Scientist: The target is a LysR family regulatory protein: MDIRTLRYFVEVVRQQSFTRAAEKLFVTQPTISKMLKNLEDELNCTLLIRDGRKLLLTDTGRVVFERGLAILAEFRQLEAELSDINHLNKGVLRLGIPRWSAC

The starting nanobody, numbered sequentially along its chain, is: QVQLVESGGGLVQAGGSLRLSCAASGFTSSLKNMAWFRRAPGKEREFVAAIRLRIGYTYYADSVKGRFTISRDHAKNTVSLQMNSLRPEDTAVYYCAASRPYLVTVSYDEFYDYWGQGTRVTVSA

Predicted structure:
């Protein structure tokens, strides 16, 4: 399981729609569907089910969504902290202090 | 076997605020989503806000974004709707709804199995 596959699944639930998630992520709906099927196969569980017109999360789907929101938030925080370190290092270099890149 | 009771409705002037509450009783531990819908006189019932109970993730109709806030009690048996900057077009009966299945689409009233009797909100000009 990787961050991109997790982001696709979380976005479907956030957008309440495969179509809207595909649009937001700049991919096709078949691409999202394939990635979700691959995620379910890797986890050996079903995350989404259709009951008539309703699209539902399974219990495992709920766990993946709820934990996925937290994981994606921490990943964005990690990226932001690395950007701040690079900004500080660039500022220190301009003041004549040696630089080492955090990335 | 789930009962929902709304409270907090009333008369308020435009620009004012009200806080609605929905108390859930019965087999409430398996509820996954709760929502507020409203019906103005002569109009169809429309979505207002929803919350995913376990994590507090929220959704709002465009007409109320920035003015209304749905939240849940830490005990998870009560949800509230804080309504600020009220307008006359917010006048309606407000209904609390709940679902046991974890709905992906939370804005369709026909997907909710449990409903309260409603609380009336009147916003005067």
């Amino acid at each position: 399981m990787d961050i991109r596959t997790l982001r696709y699944f979380v976005e479907v639930v956030r957008q309440q729609s495969f179509t809207r998630a595909a649009e937001k992520l700049f991919v096709t709906q078949p691409t999202i569907s394939k990635m979700l099927k691959n995620l379910e196969d890797e986890l050996n569980c079903t995350l989404l089910i259709r009951d008539g017109r309703k699209l539902l999360l399974t219990d495992t789907g709920r766990v993946v969504f709820e934990r996925g929101l937290a994981i994606l938030a921490e990943f964005r925080q990690l990226e932001a902290e690395l950007s701040d370190i690079n900004h500080l290092n660039k500022g220190v270099l301009r003041l004549g202090i040696p630089r080492w890149s955090a990335c | 076997q789930v009962q929902l009771v709304e409270s907090g409705g009333g008369l308020v002037q435009a620009g004012g605020s009200l806080r609605l509450s929905c108390a859930a009783s019965g087999f409430t531990s398996s509820l996954k989503n709760m929502a507020w819908f409203r019906r103005a006189p002569g109009k169809e019932r429309e979505f207002v806000a929803a919350i995913r109970l376990r994590i507090g993730y929220t959704y709002y109709a465009d007409s109320v974004k920035g003015r209304f806030t749905i939240s849940r009690d830490h005990a998870k048996n009560t949800v509230s709707l804080q309504m600020n900057s009220l307008r006359p077009e917010d006048t309606a009966v407000y209904y609390c709804a709940a679902s046991r299945p974890y709905l992906v689409t939370v804005s369709y009233d026909e997907f909710y199995d449990y409903w309260g009797q409603g609380t009336r909100v009147t916003v005067s000009a």

Colleague: All structures and outcomes here are computed predictions, not experimental measurements.

Scientist: Is the Y59E+V104W design a stronger binder than the starting nanobody?

Colleague: No, it is predicted to be far weaker, with no reliable pose. In CDR2, Y59 hydrogen-bonds to the target's V13 backbone, while V104 in CDR3 nestles among target Q16, L55, L56 and L57. Tryptophan may overfill that space, but either substitution could be responsible.

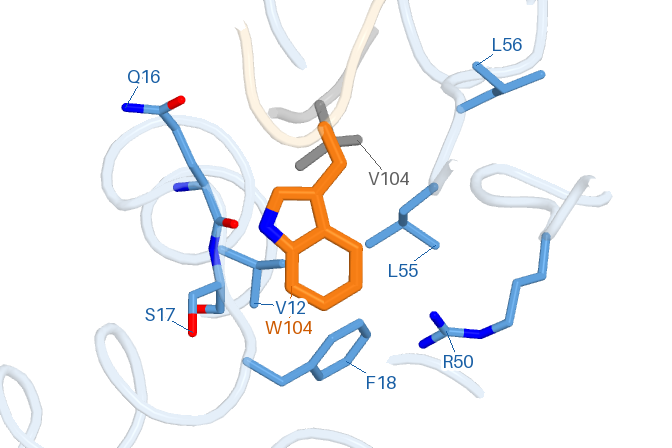
V104W overlaid on the earlier pose, with the old side chain gray, the new one orange, and target residues including Q16, L55 and L56 blue. Here and below, any dashes link polar atoms that lie close in one sampled model; the text goes by what most predictions agree on, which may be fewer bonds.

Scientist: Is I55Y worse at binding than the current lead, the starting nanobody?

Colleague: Yes, it is modelled as much worse. I55 in CDR2 rests against the target's helix residue E66. Tyrosine leaves the placement uncertain, perhaps because its ring is too bulky there.

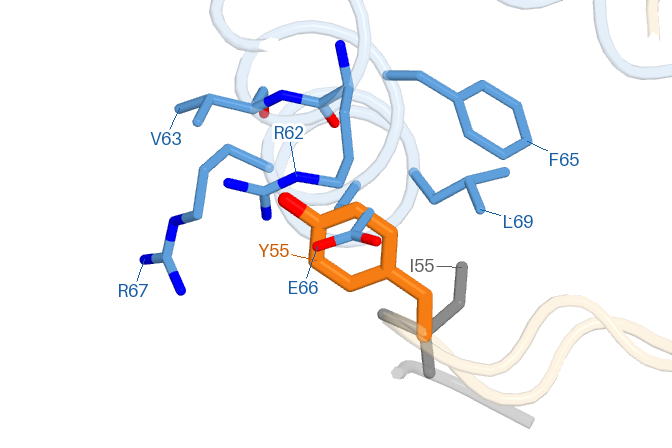
I55Y overlaid on the earlier pose, near target R62, F65 and E66.

Scientist: Say F111E goes into the binder. Gain, loss or no real change?

Colleague: A large predicted loss. F111 in CDR3 lies against target R53 and K54. Glutamate complements their charge yet yields no dependable pose, suggesting that their long side chains prefer an aromatic surface here.

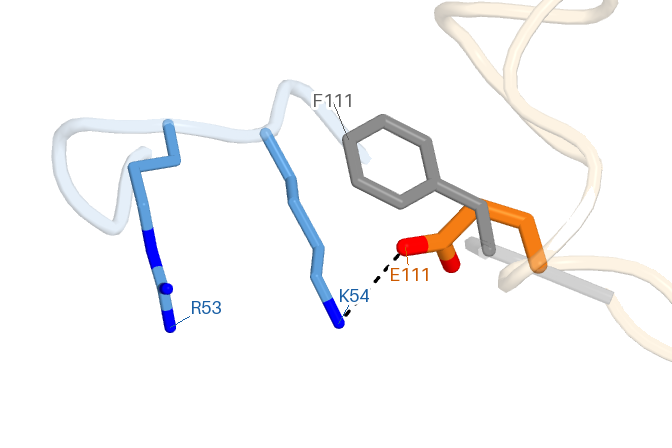
F111E beside target R53 and K54.

Scientist: Does Y59S+T105S help, hurt or do nothing?

Colleague: It hurts badly in the prediction, and the pose becomes doubtful. Binder Y59 leans on target Q16, whose backbone hydrogen-bonds with binder T105. Both serines keep a hydroxyl, so lost reach or bulk may be the problem.

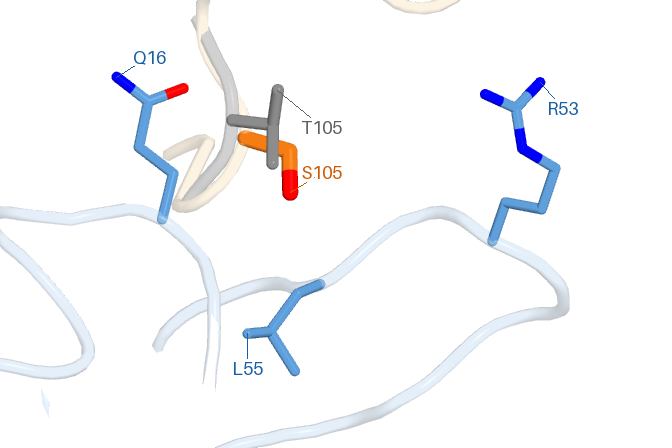
T105S with target Q16, R53 and L55.

Scientist: Does Y57F+Y102F bind more strongly than the current lead?

Colleague: No, far weaker binding is expected. Binder Y57 hydrogen-bonds to target R14 and touches L69, while binder Y102 sits against target L57 and R62. Only the hydroxyls disappear, yet no clear pose remains, so at least one seems to matter.

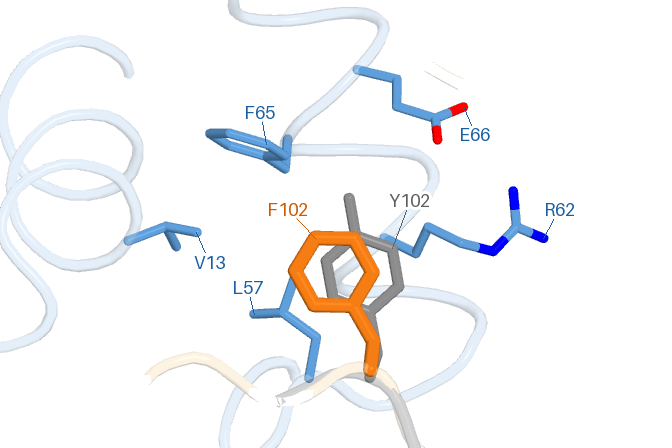
Y102F with target L57, R62 and F65.

Scientist: Is T105L+E110S a worse binder?

Colleague: Yes, far worse by prediction, without a settled pose. Leucine lacks the hydroxyl that binder T105 offers the target's Q16 backbone, and serine cannot replace the salt bridge from binder E110 to target R53. Either loss could explain it.

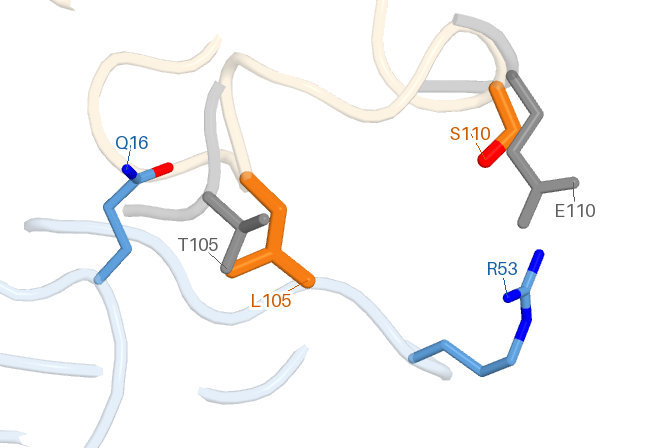
T105L+E110S overlaid on the earlier pose, near target Q16 and R53.

Scientist: Suppose the binder carries V106Q+E110D. Gain, loss or neither?

Colleague: A large computed loss, leaving the docking unresolved. Binder V106 bonds to target Q16 through its backbone, which glutamine could also do. Aspartate keeps the charge but may fall short of target R53, though the two effects cannot be separated.

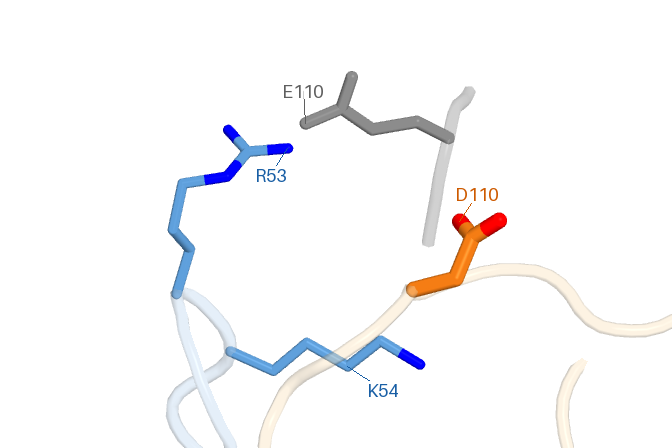
E110D overlaid on the earlier pose, near target R53 and K54.

Scientist: How does Y102L+D113S rate: helpful, harmful or neutral?

Colleague: Very harmful in the model, with no trustworthy pose. Binder Y102 pairs backbone to backbone with the target's strand residue L57, whereas binder D113 only grazes target K54. Losing the ring might unsettle that pairing, but D113S may contribute.

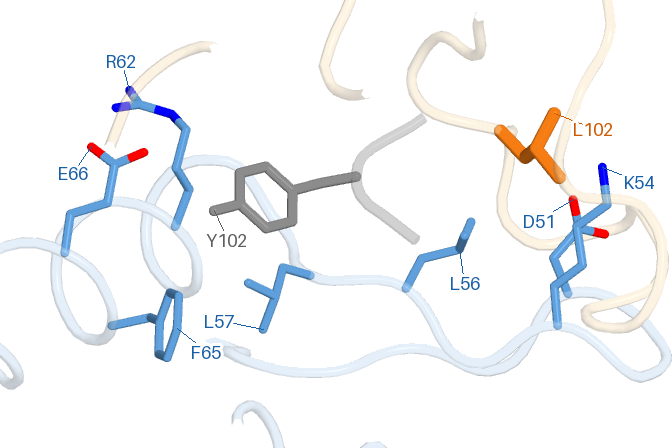
Y102L overlaid on the earlier pose, near target L57, R62 and F65.

Scientist: Is Y102K+T105I stronger than the current lead?

Colleague: No, it is predicted to be much weaker, and its placement is unclear. Lysine would put a positive charge where the binder's ring meets target R62, inviting repulsion. Isoleucine keeps threonine's branching but has no hydroxyl for target Q16.

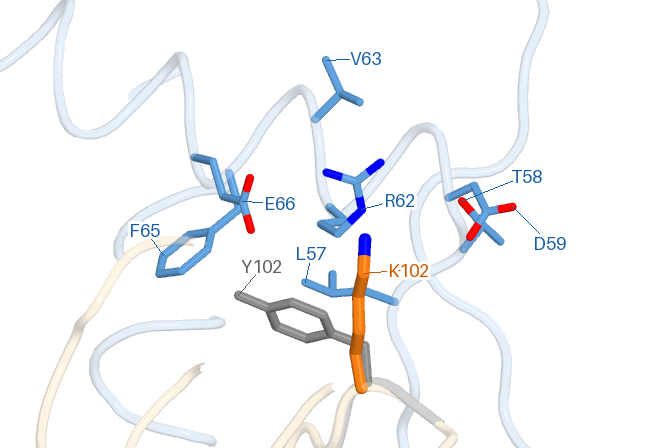
Y102K overlaid on the earlier pose, near target L57, D59 and R62.

Scientist: Does L103Q+V104Y bind worse?

Colleague: Yes, modelled binding is far worse, with no convincing pose. Binder L103 brushes target K54, L55 and L56, and binder V104 pairs with the L55 backbone. Tyrosine, like tryptophan, may crowd that strand, although the polar glutamine could also cost something.

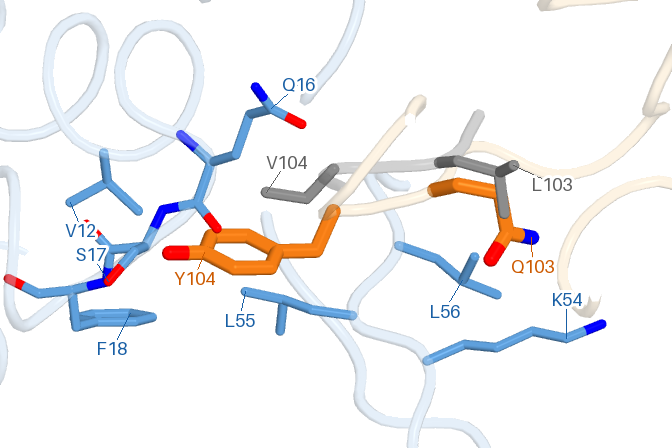
L103Q+V104Y overlaid on the earlier pose, near target Q16, K54, L55 and L56.

Scientist: With E110Y, is there a gain, a loss or no real change?

Colleague: A predicted loss, though less severe than the earlier ones. Neutral tyrosine cannot form the salt bridge to target R53, and the pose turns uncertain. That suggests the binder's charge is useful here.

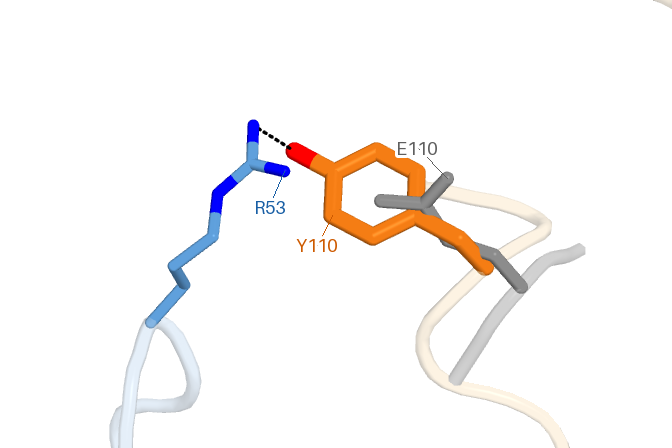
E110Y beside target R53.

Scientist: Rate Y102M+F111E: helps, hurts or neutral?

Colleague: It hurts predicted binding greatly, leaving no firm pose. The binder gives up one ring against target L57 and R62 and another against R53 and K54. F111E is very damaging alone, so methionine's own effect is unknown.

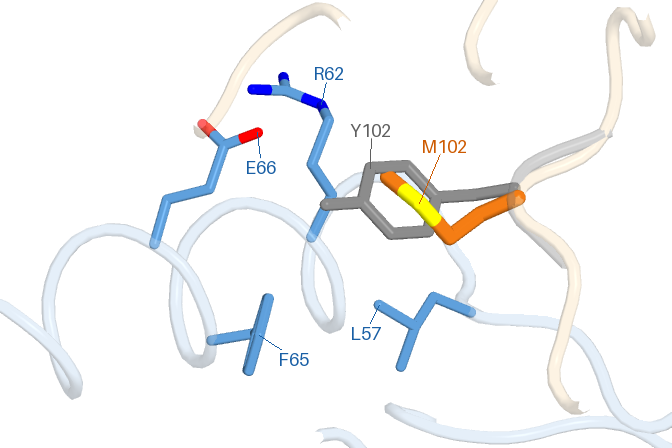
Y102M overlaid on the earlier pose, near target L57 and R62.

Scientist: Is R54F+D113Q a stronger binder?

Colleague: No, it is computed to be far weaker and cannot be placed reliably. R54 in CDR2 forms a salt bridge with target E66 while sitting near the like-charged R62. Phenylalanine removes both attraction and repulsion, and D113Q removes a charge near target K54, so the cause is ambiguous.

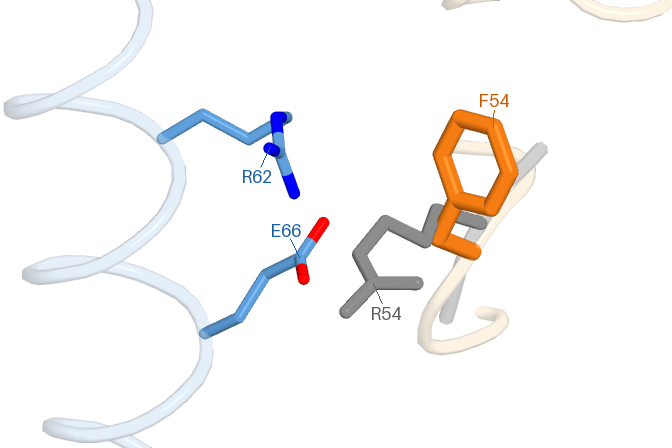
R54F with target R62 and E66.

Scientist: Is I55N+Y102I worse than the current lead?

Colleague: Yes, much worse binding is expected, and the pose is unresolved. Asparagine makes the binder's nonpolar contact with target E66 polar, while isoleucine replaces the flat ring against target L57 and R62. Either could loosen the packing.

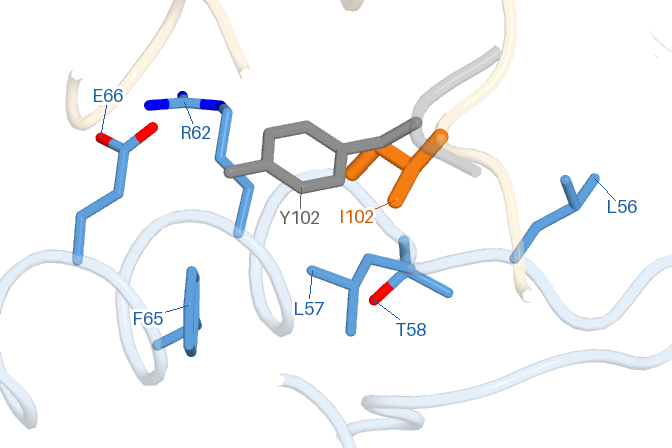
Y102I overlaid on the earlier pose, near target L57, R62 and E66.

Scientist: Say the binder takes R54H+L103Y. Gain, loss or neither?

Colleague: A large modelled loss, with no dependable pose. Histidine is shorter than arginine and mostly neutral, so it probably cannot bridge to target E66. Tyrosine also adds bulk beside target K54, L55 and L56, which may fit poorly.

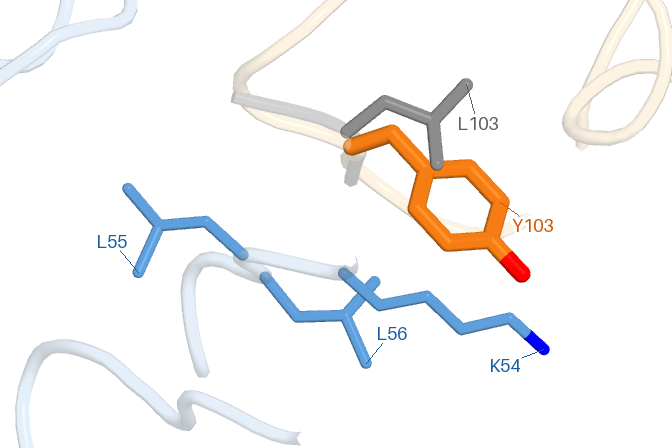
L103Y with target K54, L55 and L56.

Scientist: Does D109P help, hurt or do nothing?

Colleague: It helps predicted binding, and this design becomes the current lead. Neither residue at this CDR3 position steadily touches the target, so contacts do not explain it. Proline might stiffen the loop in a useful shape.

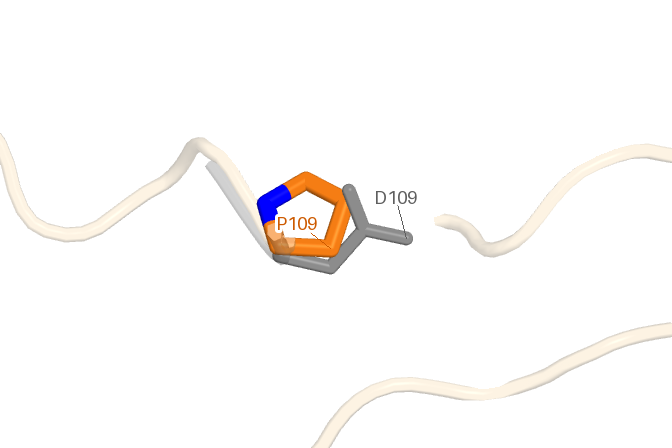
D109P, with no target residue close enough to be drawn.

Scientist: Is R52L+L103I, added to D109P, stronger than the current lead?

Colleague: Yes, it is predicted to be far stronger, and both substitutions carry forward. L52 in CDR2 meets target F65 as arginine does, while binder position 103 shifts from target K54 to L56. Binder I55 gains contact with target R62 and F65, and binder Y57 also reaches F65.

Binder R54 loses its packing and salt bridge with target E66, and binder Y59 loses a hydrogen bond to the target's R14 backbone. Better hydrophobic packing plausibly outweighs those losses, though neither substitution can take sole credit.

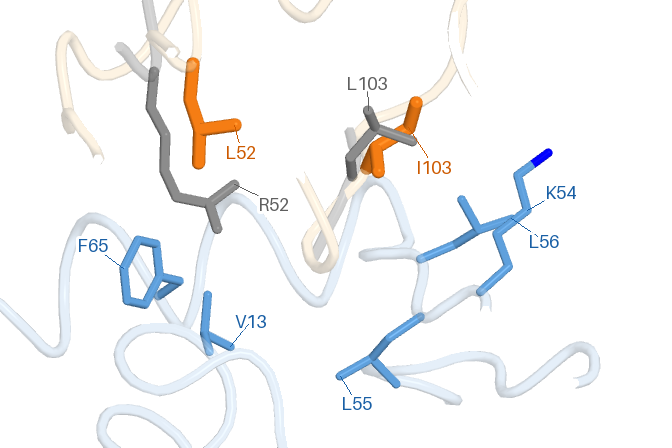
R52L+L103I with target K54, L56 and F65.

Scientist: Is I55H+V104M worse than that new lead?

Colleague: Yes, far worse in the prediction, with no clear pose. Binder I55 now lies against target R62, F65 and E66, and binder V104 fits among target V13, Q16 and the L55 to L57 strand. Both sites may need compact, branched, nonpolar side chains.

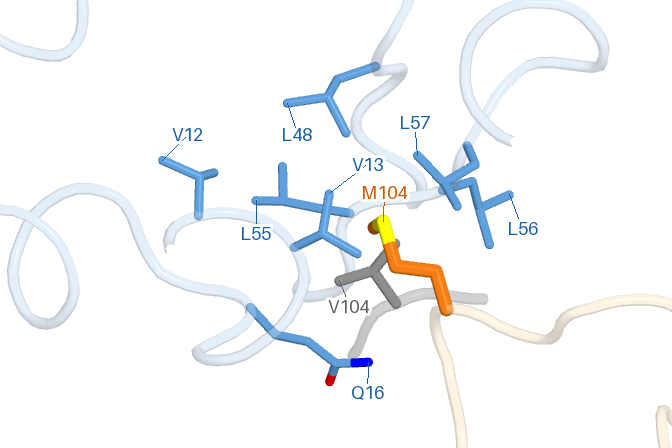
V104M with target V13, Q16, L55 and L57.

Scientist: Suppose N33S+S107G goes in. Gain, loss or no real change?

Colleague: A predicted gain, making this the current lead. Position 33 in CDR1 has no steady target contact either way, and binder position 107 still just grazes target Q16. A salt bridge appears between binder K32 and target D59, perhaps because smaller residues let the loops adjust.

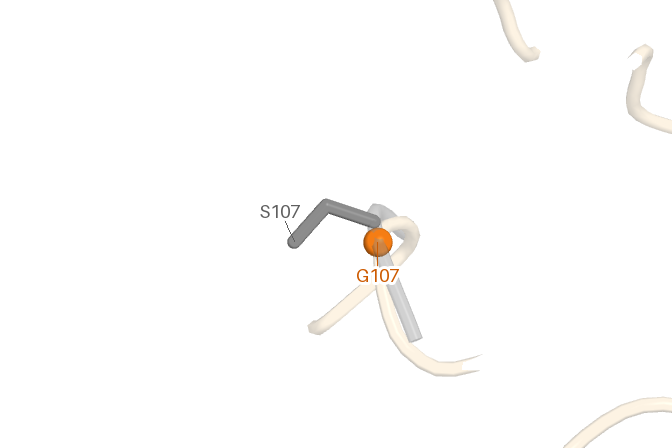
S107G, with no target residue close enough to be drawn.

Scientist: Which design is best overall?

Colleague: The one carrying N33S+R52L+L103I+S107G+D109P, which has a confidently modelled interface and far better predicted binding than the start: QVQLVESGGGLVQAGGSLRLSCAASGFTSSLKSMAWFRRAPGKEREFVAAILLRIGYTYYADSVKGRFTISRDHAKNTVSLQMNSLRPEDTAVYYCAASRPYIVTVGYPEFYDYWGQGTRVTVSA

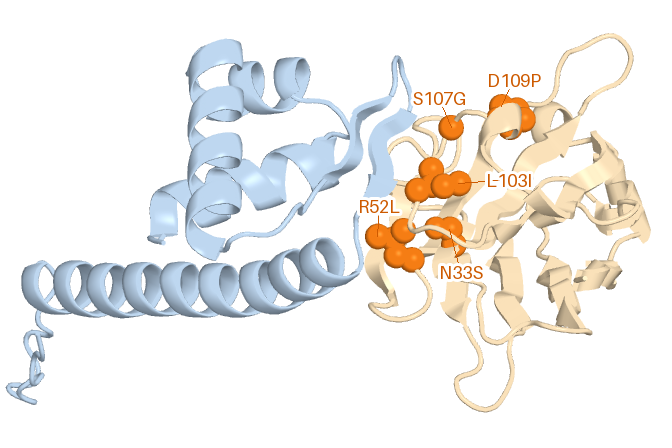
The whole final complex, with the target pale blue, the binder pale orange and side chains that differ from the start as orange spheres.

Scientist: What does this target want from a binder?

Colleague: The predictions favor a CDR3 that pairs with the target's strand: binder Y102 with the L57 backbone, and binder V104 and T105 with that of L55. They favor keeping tyrosine at 102, compact valine at 104 and threonine at 105, although these are only ever changed in pairs. Single substitutions support an acidic E110 facing target R53, an aromatic F111 against target R53 and K54, and an aliphatic I55 against the target's helix.

Around target F65 and L56, they favor nonpolar packing, which comes with leucine at binder 52 and isoleucine at 103 together. Binder Y57 covers target F65 and L69, binder Y59 bonds to the target's V13 backbone, and binder K32 pairs with target D59. Proline at 109 and small residues at 33 and 107 seem to help indirectly.

The predictions argue against bulky rings at binder 55, larger residues at 104, stripping the interface tyrosines, and swapping an aromatic contact for an acid merely because the target is positive nearby.